# Editing a minibinder against a Rieske domain-containing protein

The starting design is a 72-residue helical minibinder that rests its first and third helices against a Rieske domain-containing protein from Sphingomonadales.

Target, possibly one domain of the protein: MSDWVAAAPLDQLQRKKKLVVQVNGEDVLVCLFEGEVYAMADLCVHKHKRLSKGLIFQGKMICPGHQWAFDLKTGWEQQWSRCQPVYDTRVVDGTVEIFPVPRIIDSNPEGCAVQVG

Starting binder: GPPPNSPEELEEIREQIRFYHRFYREEFLEKGLSPARLDRAFDRIAERAPHLSEDEAEELAIRAYDEHVKSN

All structures and binding outcomes here are computed predictions, not measurements.

On binder helix 1, Phe19, Tyr20, Phe23 and Tyr24 cover a hydrophobic target patch around Leu55, Phe57, Ile62 and Pro64. On helix 3, Glu54, Asp55 and Glu58 form salt bridges with target Lys53, Lys16 and Lys18, respectively.

Each variant edits the template, the best binder so far, and is compared with it. Edits carry forward only where stated.

## Phe19→Glu, Phe23→Ile, Glu54→Arg, Glu58→Gln

Problem: Both phenylalanines cover the hydrophobic patch, and both glutamates pair with target lysines. What is the predicted effect of these edits on binding?

Solution: Strongly negative. No reliable bound arrangement emerges. Burying a charge at 19 is probably costly, and Arg54 may repel target Lys53.

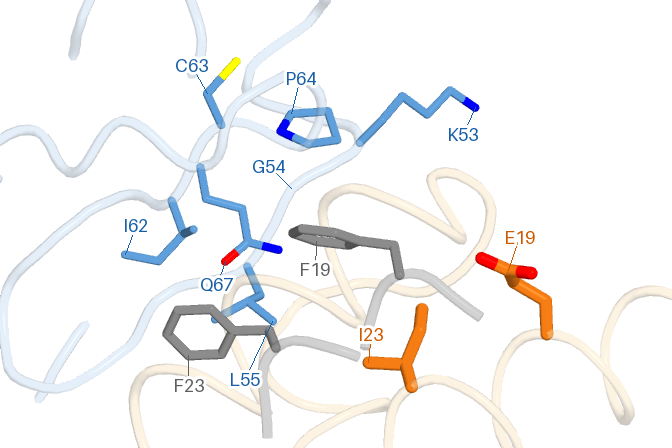
Phe19→Glu and Phe23→Ile overlaid on the template pose, with old side chains gray, new ones orange and target residues, including Leu55 and Ile62, blue. Each close-up shows one of several predicted models, with close polar atoms joined by dashes; a bond that most other predictions lack is treated as absent in the text.

## Phe19→Val, Phe23→Lys, Glu54→Asp, Asp55→Met

Problem: The rings share target Leu55 and Ile62, while the acids meet target Lys53 and Lys16. Would these edits make predicted binding worse or better?

Solution: Far worse. The binder's placement becomes uncertain. Valine may underfill the patch, while lysine brings charge to a greasy surface.

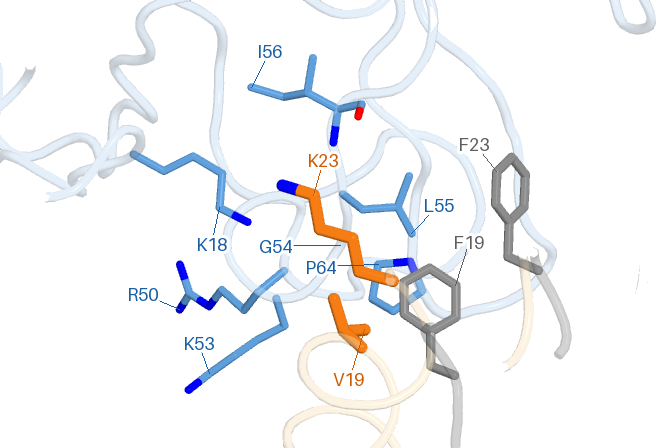
Phe19→Val and Phe23→Lys overlaid on the template pose, near target Leu55 and Pro64.

## Arg22→Gln, Glu27→Gln, Glu58→Met, Tyr65→Glu

Problem: Binder Arg22 grazes target Pro64 and Gln67, Glu27 and Tyr65 contact target Phe57, and Glu58 pairs with target Lys18. Would this variant bind more weakly than the template, or more strongly?

Solution: Much more weakly, by prediction, with no dependable complex. Losing both the acid at 58 and the ring at 65 is a plausible cause.

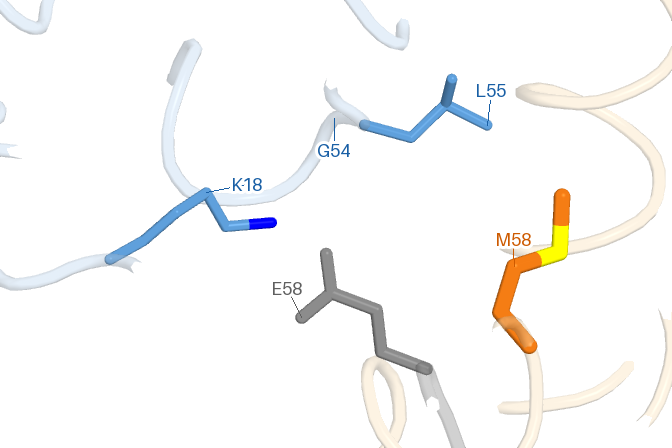
Glu58→Met overlaid on the template pose, near target Lys18 and Leu55.

## Pro35→Val, Asp55→Glu, His68→Ala

Problem: Binder Asp55 pairs with target Lys16, while loop residue Pro35 and helix 3's His68 lack steady target contacts. What would you expect from these edits?

Solution: Expect roughly unchanged binding. The longer Glu55 keeps the salt bridge and also lies against target Lys16, without evident net benefit.

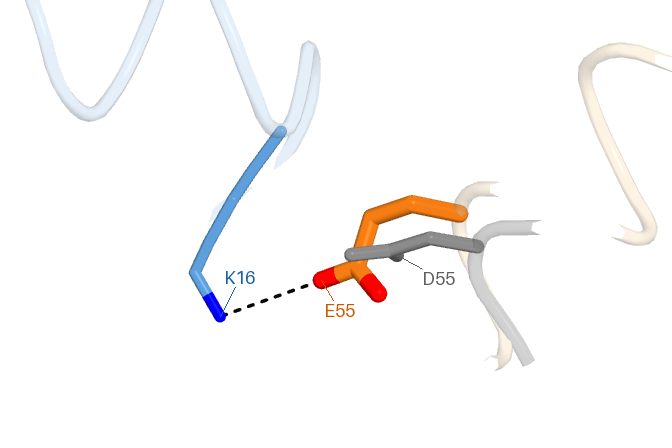
Asp55→Glu beside target Lys16.

## Lys31→Ala, Asp55→Glu, Ser71→Ala

Problem: Binder Lys31 on helix 1 and Ser71 on helix 3 have no lasting target contacts, whereas Asp55 meets target Lys16. What is the predicted effect on binding?

Solution: Strongly negative. The binder finds no clear placement. The contacts do not explain this, since the previous variant tolerates Glu55.

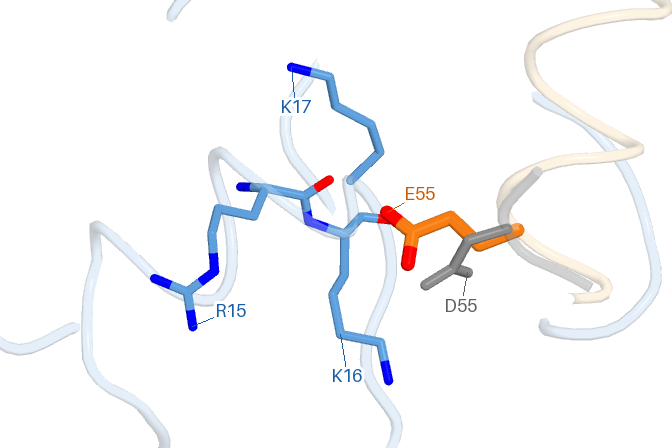
Asp55→Glu overlaid on the template pose, near target Arg15, Lys16 and Lys17.

## Phe19→Tyr, Arg22→Lys, Asp55→Ile

Problem: Binder Phe19 contacts target Gly54, Leu55, Ile62, Cys63, Pro64 and Gln67. Arg22 skims the patch's edge, and Asp55 bridges to target Lys16. Would modeled binding get worse or better?

Solution: Worse. Tyr19 retains only target Gly54, Leu55 and Pro64, and Lys22 has no steady partner. Ile55 touches target Lys16 without pairing charges, and binder Glu54 loses its bridge too. The added hydroxyl may fit poorly, compounding the lost electrostatic attraction.

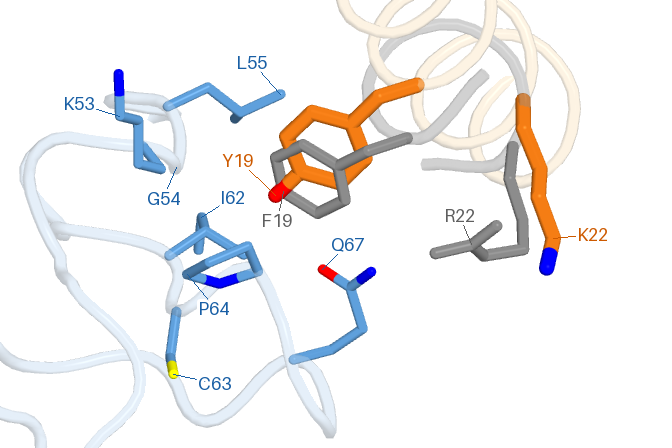
Phe19→Tyr and Arg22→Lys near target Gly54, Leu55 and Pro64.

## Arg22→Phe, Phe23→Tyr, Tyr65→Ala

Problem: Binder Arg22 brushes target Pro64 and Gln67, while Phe23 and Tyr65 both meet target Phe57. Is this variant predicted to bind more weakly or more strongly?

Solution: Much more weakly, with no convincing complex. Alanine probably leaves target Phe57 less covered, and a hydroxyl at 23 may be hard to bury.

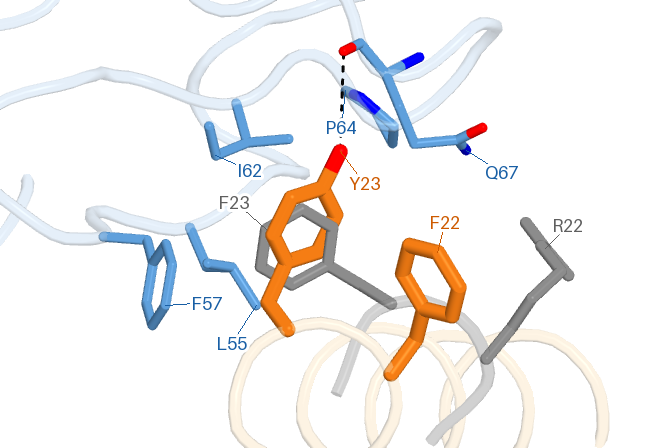
Phe23→Tyr and Arg22→Phe near target Phe57, Ile62 and Pro64.

## Phe19→Leu, Phe23→Asn, Glu27→Arg, Glu54→Ser

Problem: The phenylalanines occupy the patch, Glu27 meets target Phe57, and Glu54 pairs with target Lys53. What would you expect after these edits?

Solution: Expect far weaker binding. Placement is unresolved, perhaps because leucine and polar asparagine cannot replace broad rings, and serine cannot form a salt bridge.

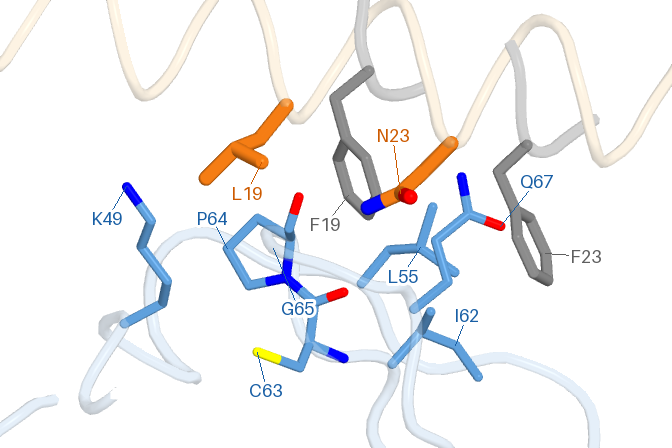
Phe19→Leu and Phe23→Asn overlaid on the template pose, near target Leu55 and Ile62.

## Pro4→Met, Glu27→Gln, Glu47→Ala, Asp55→Glu

Problem: Binder Glu27 touches target Phe57, and Asp55 pairs with target Lys16. Pro4 in a loop and Glu47 on helix 2 have no steady target partners. What is the predicted effect on binding?

Solution: Positive, and all four edits enter the template. Gln27 keeps contact with target Phe57, while Glu55 both bridges to and lies along target Lys16. A neutral amide may suit the aromatic neighbor better than an acid, though no edit is isolated.

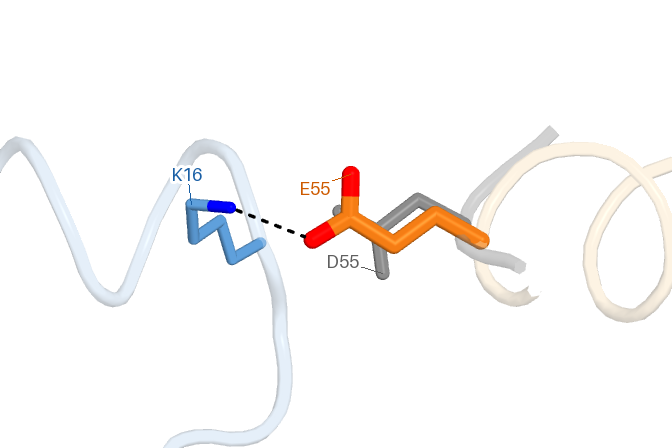
Asp55→Glu beside target Lys16.

## Gln16→His, Phe23→Tyr, Glu26→Ile, Gln27→His

Problem: On helix 1, Gln16 grazes target Lys53, Glu26 grazes target Gln67, and Phe23 and Gln27 meet target Phe57. Would predicted binding be worse or better?

Solution: Far worse. Tyr23 and His27 keep their predecessors' partners, and His16 and Ile26 make only glancing contacts. However, binder Phe19 loses target Ile62, Cys63 and Gln67. The hydroxyl at 23 may displace this neighboring ring.

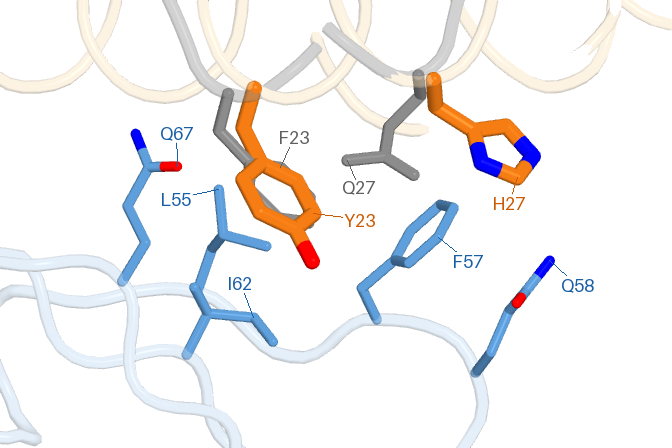
Phe23→Tyr and Gln27→His near target Leu55, Phe57 and Ile62.

## Phe19→Gln, Tyr24→Ser, Glu26→Lys, Tyr65→Asn

Problem: Binder Phe19 spans the patch, both tyrosines contact target Phe57, and Glu26 brushes target Gln67. Would this variant bind more weakly than the template, or more strongly?

Solution: Much more weakly, by prediction. No trustworthy arrangement appears, probably because smaller polar side chains strip away much of the hydrophobic face.

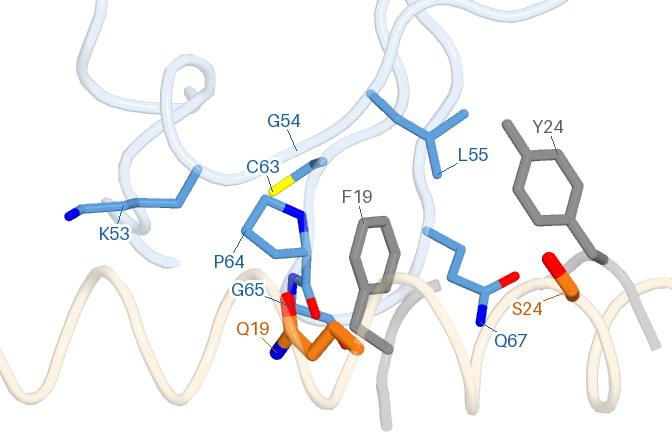
Phe19→Gln and Tyr24→Ser overlaid on the template pose, near target Leu55 and Pro64.

## Gln16→Ala, Glu26→Gly, Pro35→Val

Problem: Binder Gln16 and Glu26 lightly touch target Lys53 and Gln67, respectively, and Pro35 has no steady partner. What would you expect from these edits?

Solution: Expect about the same binding. None of the new residues holds a target contact, although binder Glu58 now reaches target Leu55. The glancing contacts appear dispensable.

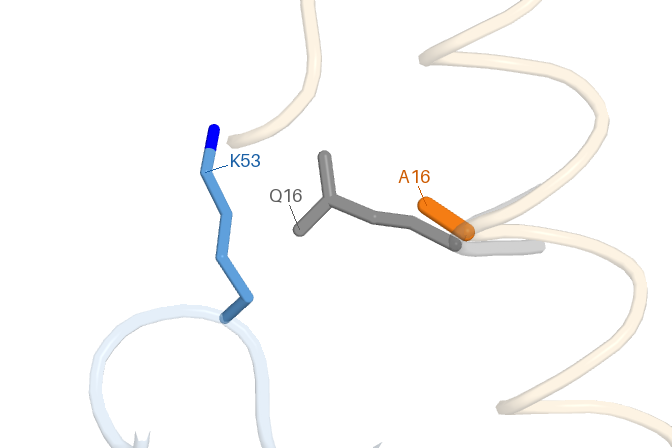
Gln16→Ala near target Lys53.

## Phe23→Leu, Tyr24→His, Tyr65→His

Problem: These binder rings gather around target Phe57, with Phe23 and Tyr24 also covering target Leu55. What is the predicted effect of replacing them?

Solution: Strongly negative, leaving the binding geometry uncertain. Leucine and the smaller, more polar histidines probably cover the patch poorly.

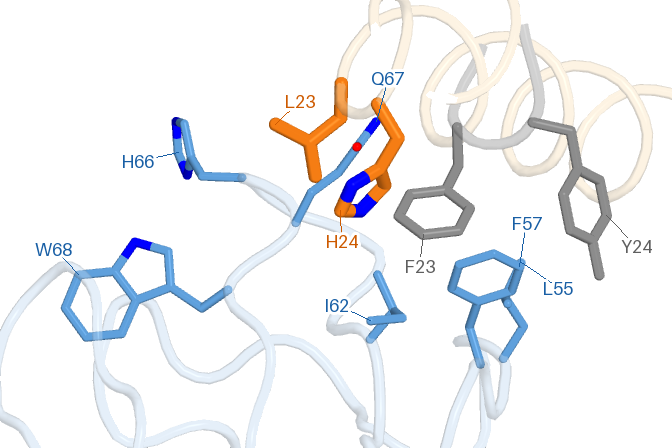
Phe23→Leu and Tyr24→His overlaid on the template pose, near target Leu55 and Phe57.

## Phe23→Pro, Glu26→Ser, Glu58→Gln

Problem: Binder Phe23 sits on the patch, Glu26 skims target Gln67, and Glu58 pairs with target Lys18. Would these edits make modeled binding worse or better?

Solution: Far worse, with no well-defined complex. Proline removes the aromatic ring and may distort helix 1, while glutamine lacks the charge for a salt bridge.

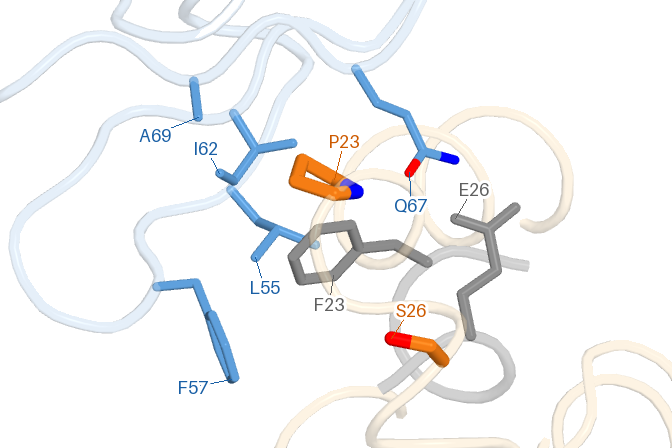
Phe23→Pro and Glu26→Ser overlaid on the template pose, near target Phe57 and Gln67.

## Glu12→Ala, Tyr20→Asp, Glu54→Ser, Glu58→Leu

Problem: In the template, helix 1's Glu12 joins Glu54 in bridging to target Lys53. Tyr20 contacts target Leu55, and Glu58 pairs with target Lys18. Is weaker or stronger binding predicted?

Solution: Much weaker, and the binder cannot be placed reliably. The likely trouble is removing acids beside lysines while adding one beside a leucine.

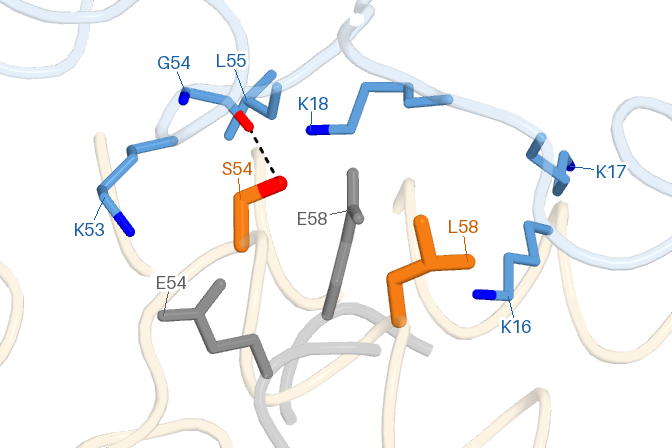
Glu58→Leu and Glu54→Ser near target Lys18 and Lys53.

## Glu12→Trp, Gln16→Glu, Glu54→Asp, Glu58→Tyr

Problem: Binder Glu12 and Glu54 pair with target Lys53, which Gln16 grazes, and Glu58 pairs with target Lys18. What would you expect of this variant?

Solution: Expect far weaker binding. No credible arrangement emerges. Bulky rings may crowd the lysines, and the new acids apparently cannot compensate for the lost ones.

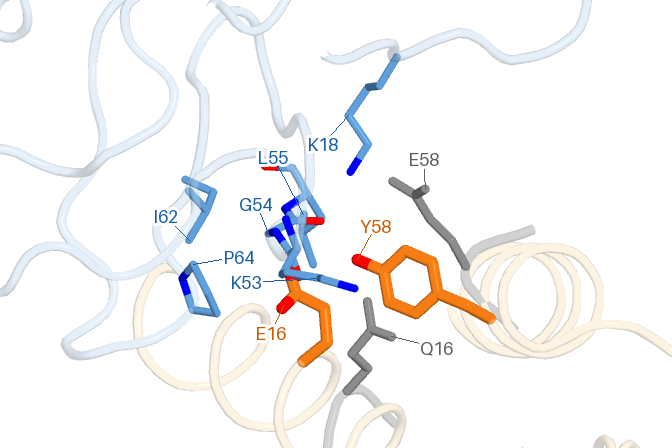
Glu58→Tyr and Gln16→Glu overlaid on the template pose, near target Lys18 and Lys53.

## Gln16→Ala, Gln27→Tyr, His68→Ala

Problem: Binder Gln16 brushes target Lys53, Gln27 rests against target Phe57, and His68 lacks a steady partner. What is the predicted effect on binding?

Solution: Positive, and all three edits join the template. Tyr27 keeps contact with target Phe57 and adds a hydrogen bond to target Gln58. Neither alanine holds a contact, but binder Glu58 again reaches target Leu55. Both alanines appear in earlier neutral variants, so Tyr27's ring and hydroxyl are a plausible explanation, though untested alone.

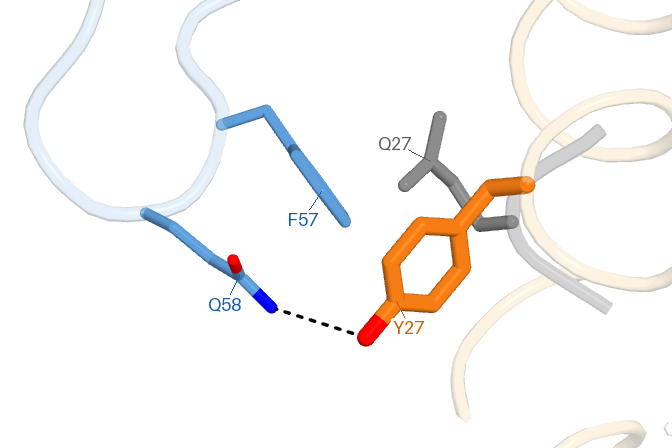
Gln27→Tyr beside target Phe57 and Gln58.

## Phe19→Ile, Tyr20→Met, Glu54→Met, Glu58→Tyr

Problem: Binder Phe19, Tyr20 and Glu58 all touch target Leu55, and the glutamates pair with target Lys53 and Lys18. Would predicted binding become worse or better?

Solution: Far worse, with no settled placement. Hydrophobic replacements apparently cannot make up for the original ring shapes and salt bridges.

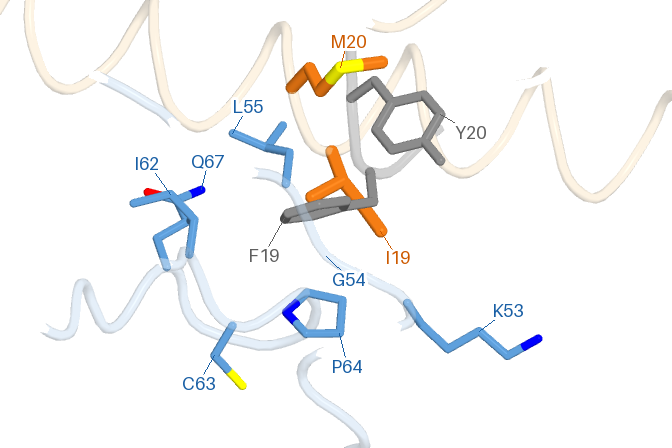
Phe19→Ile and Tyr20→Met near target Leu55, Ile62 and Pro64.

## Pro4→Met, Gln16→Ala, Glu27→Tyr, Glu47→Ala, Asp55→Glu, His68→Ala

These accumulated edits give the best design overall. Its interface is modeled with confidence, and it is predicted to bind far better than the start.

Final binder: GPPMNSPEELEEIREAIRFYHRFYREYFLEKGLSPARLDRAFDRIAARAPHLSEEEAEELAIRAYDEAVKSN

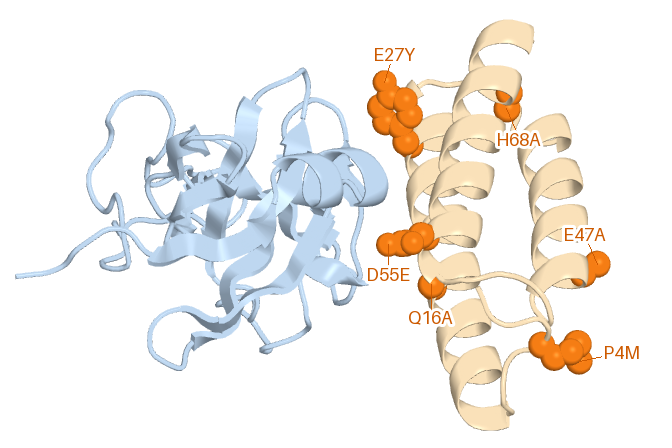
The final complex, with the target pale blue, the binder pale orange and side chains that differ from the start as orange spheres.

## What this target wants

The predictions favor an aromatic face over target Leu55, Phe57, Ile62 and Pro64, with phenylalanine at binder positions 19 and 23 and tyrosine at 20, 24 and 65. Tyrosine at 27 extends that face and hydrogen-bonds to target Gln58. They also favor acids at binder positions 54, 55 and 58, facing target Lys53, Lys16 and Lys18. The best design uses glutamate at each.

They disfavor variants that shrink the central rings, add charge or even a hydroxyl at 19 or 23, or remove the acids facing the lysines. Because the edits come in groups, the evidence is firmer for this overall pattern than for any single position.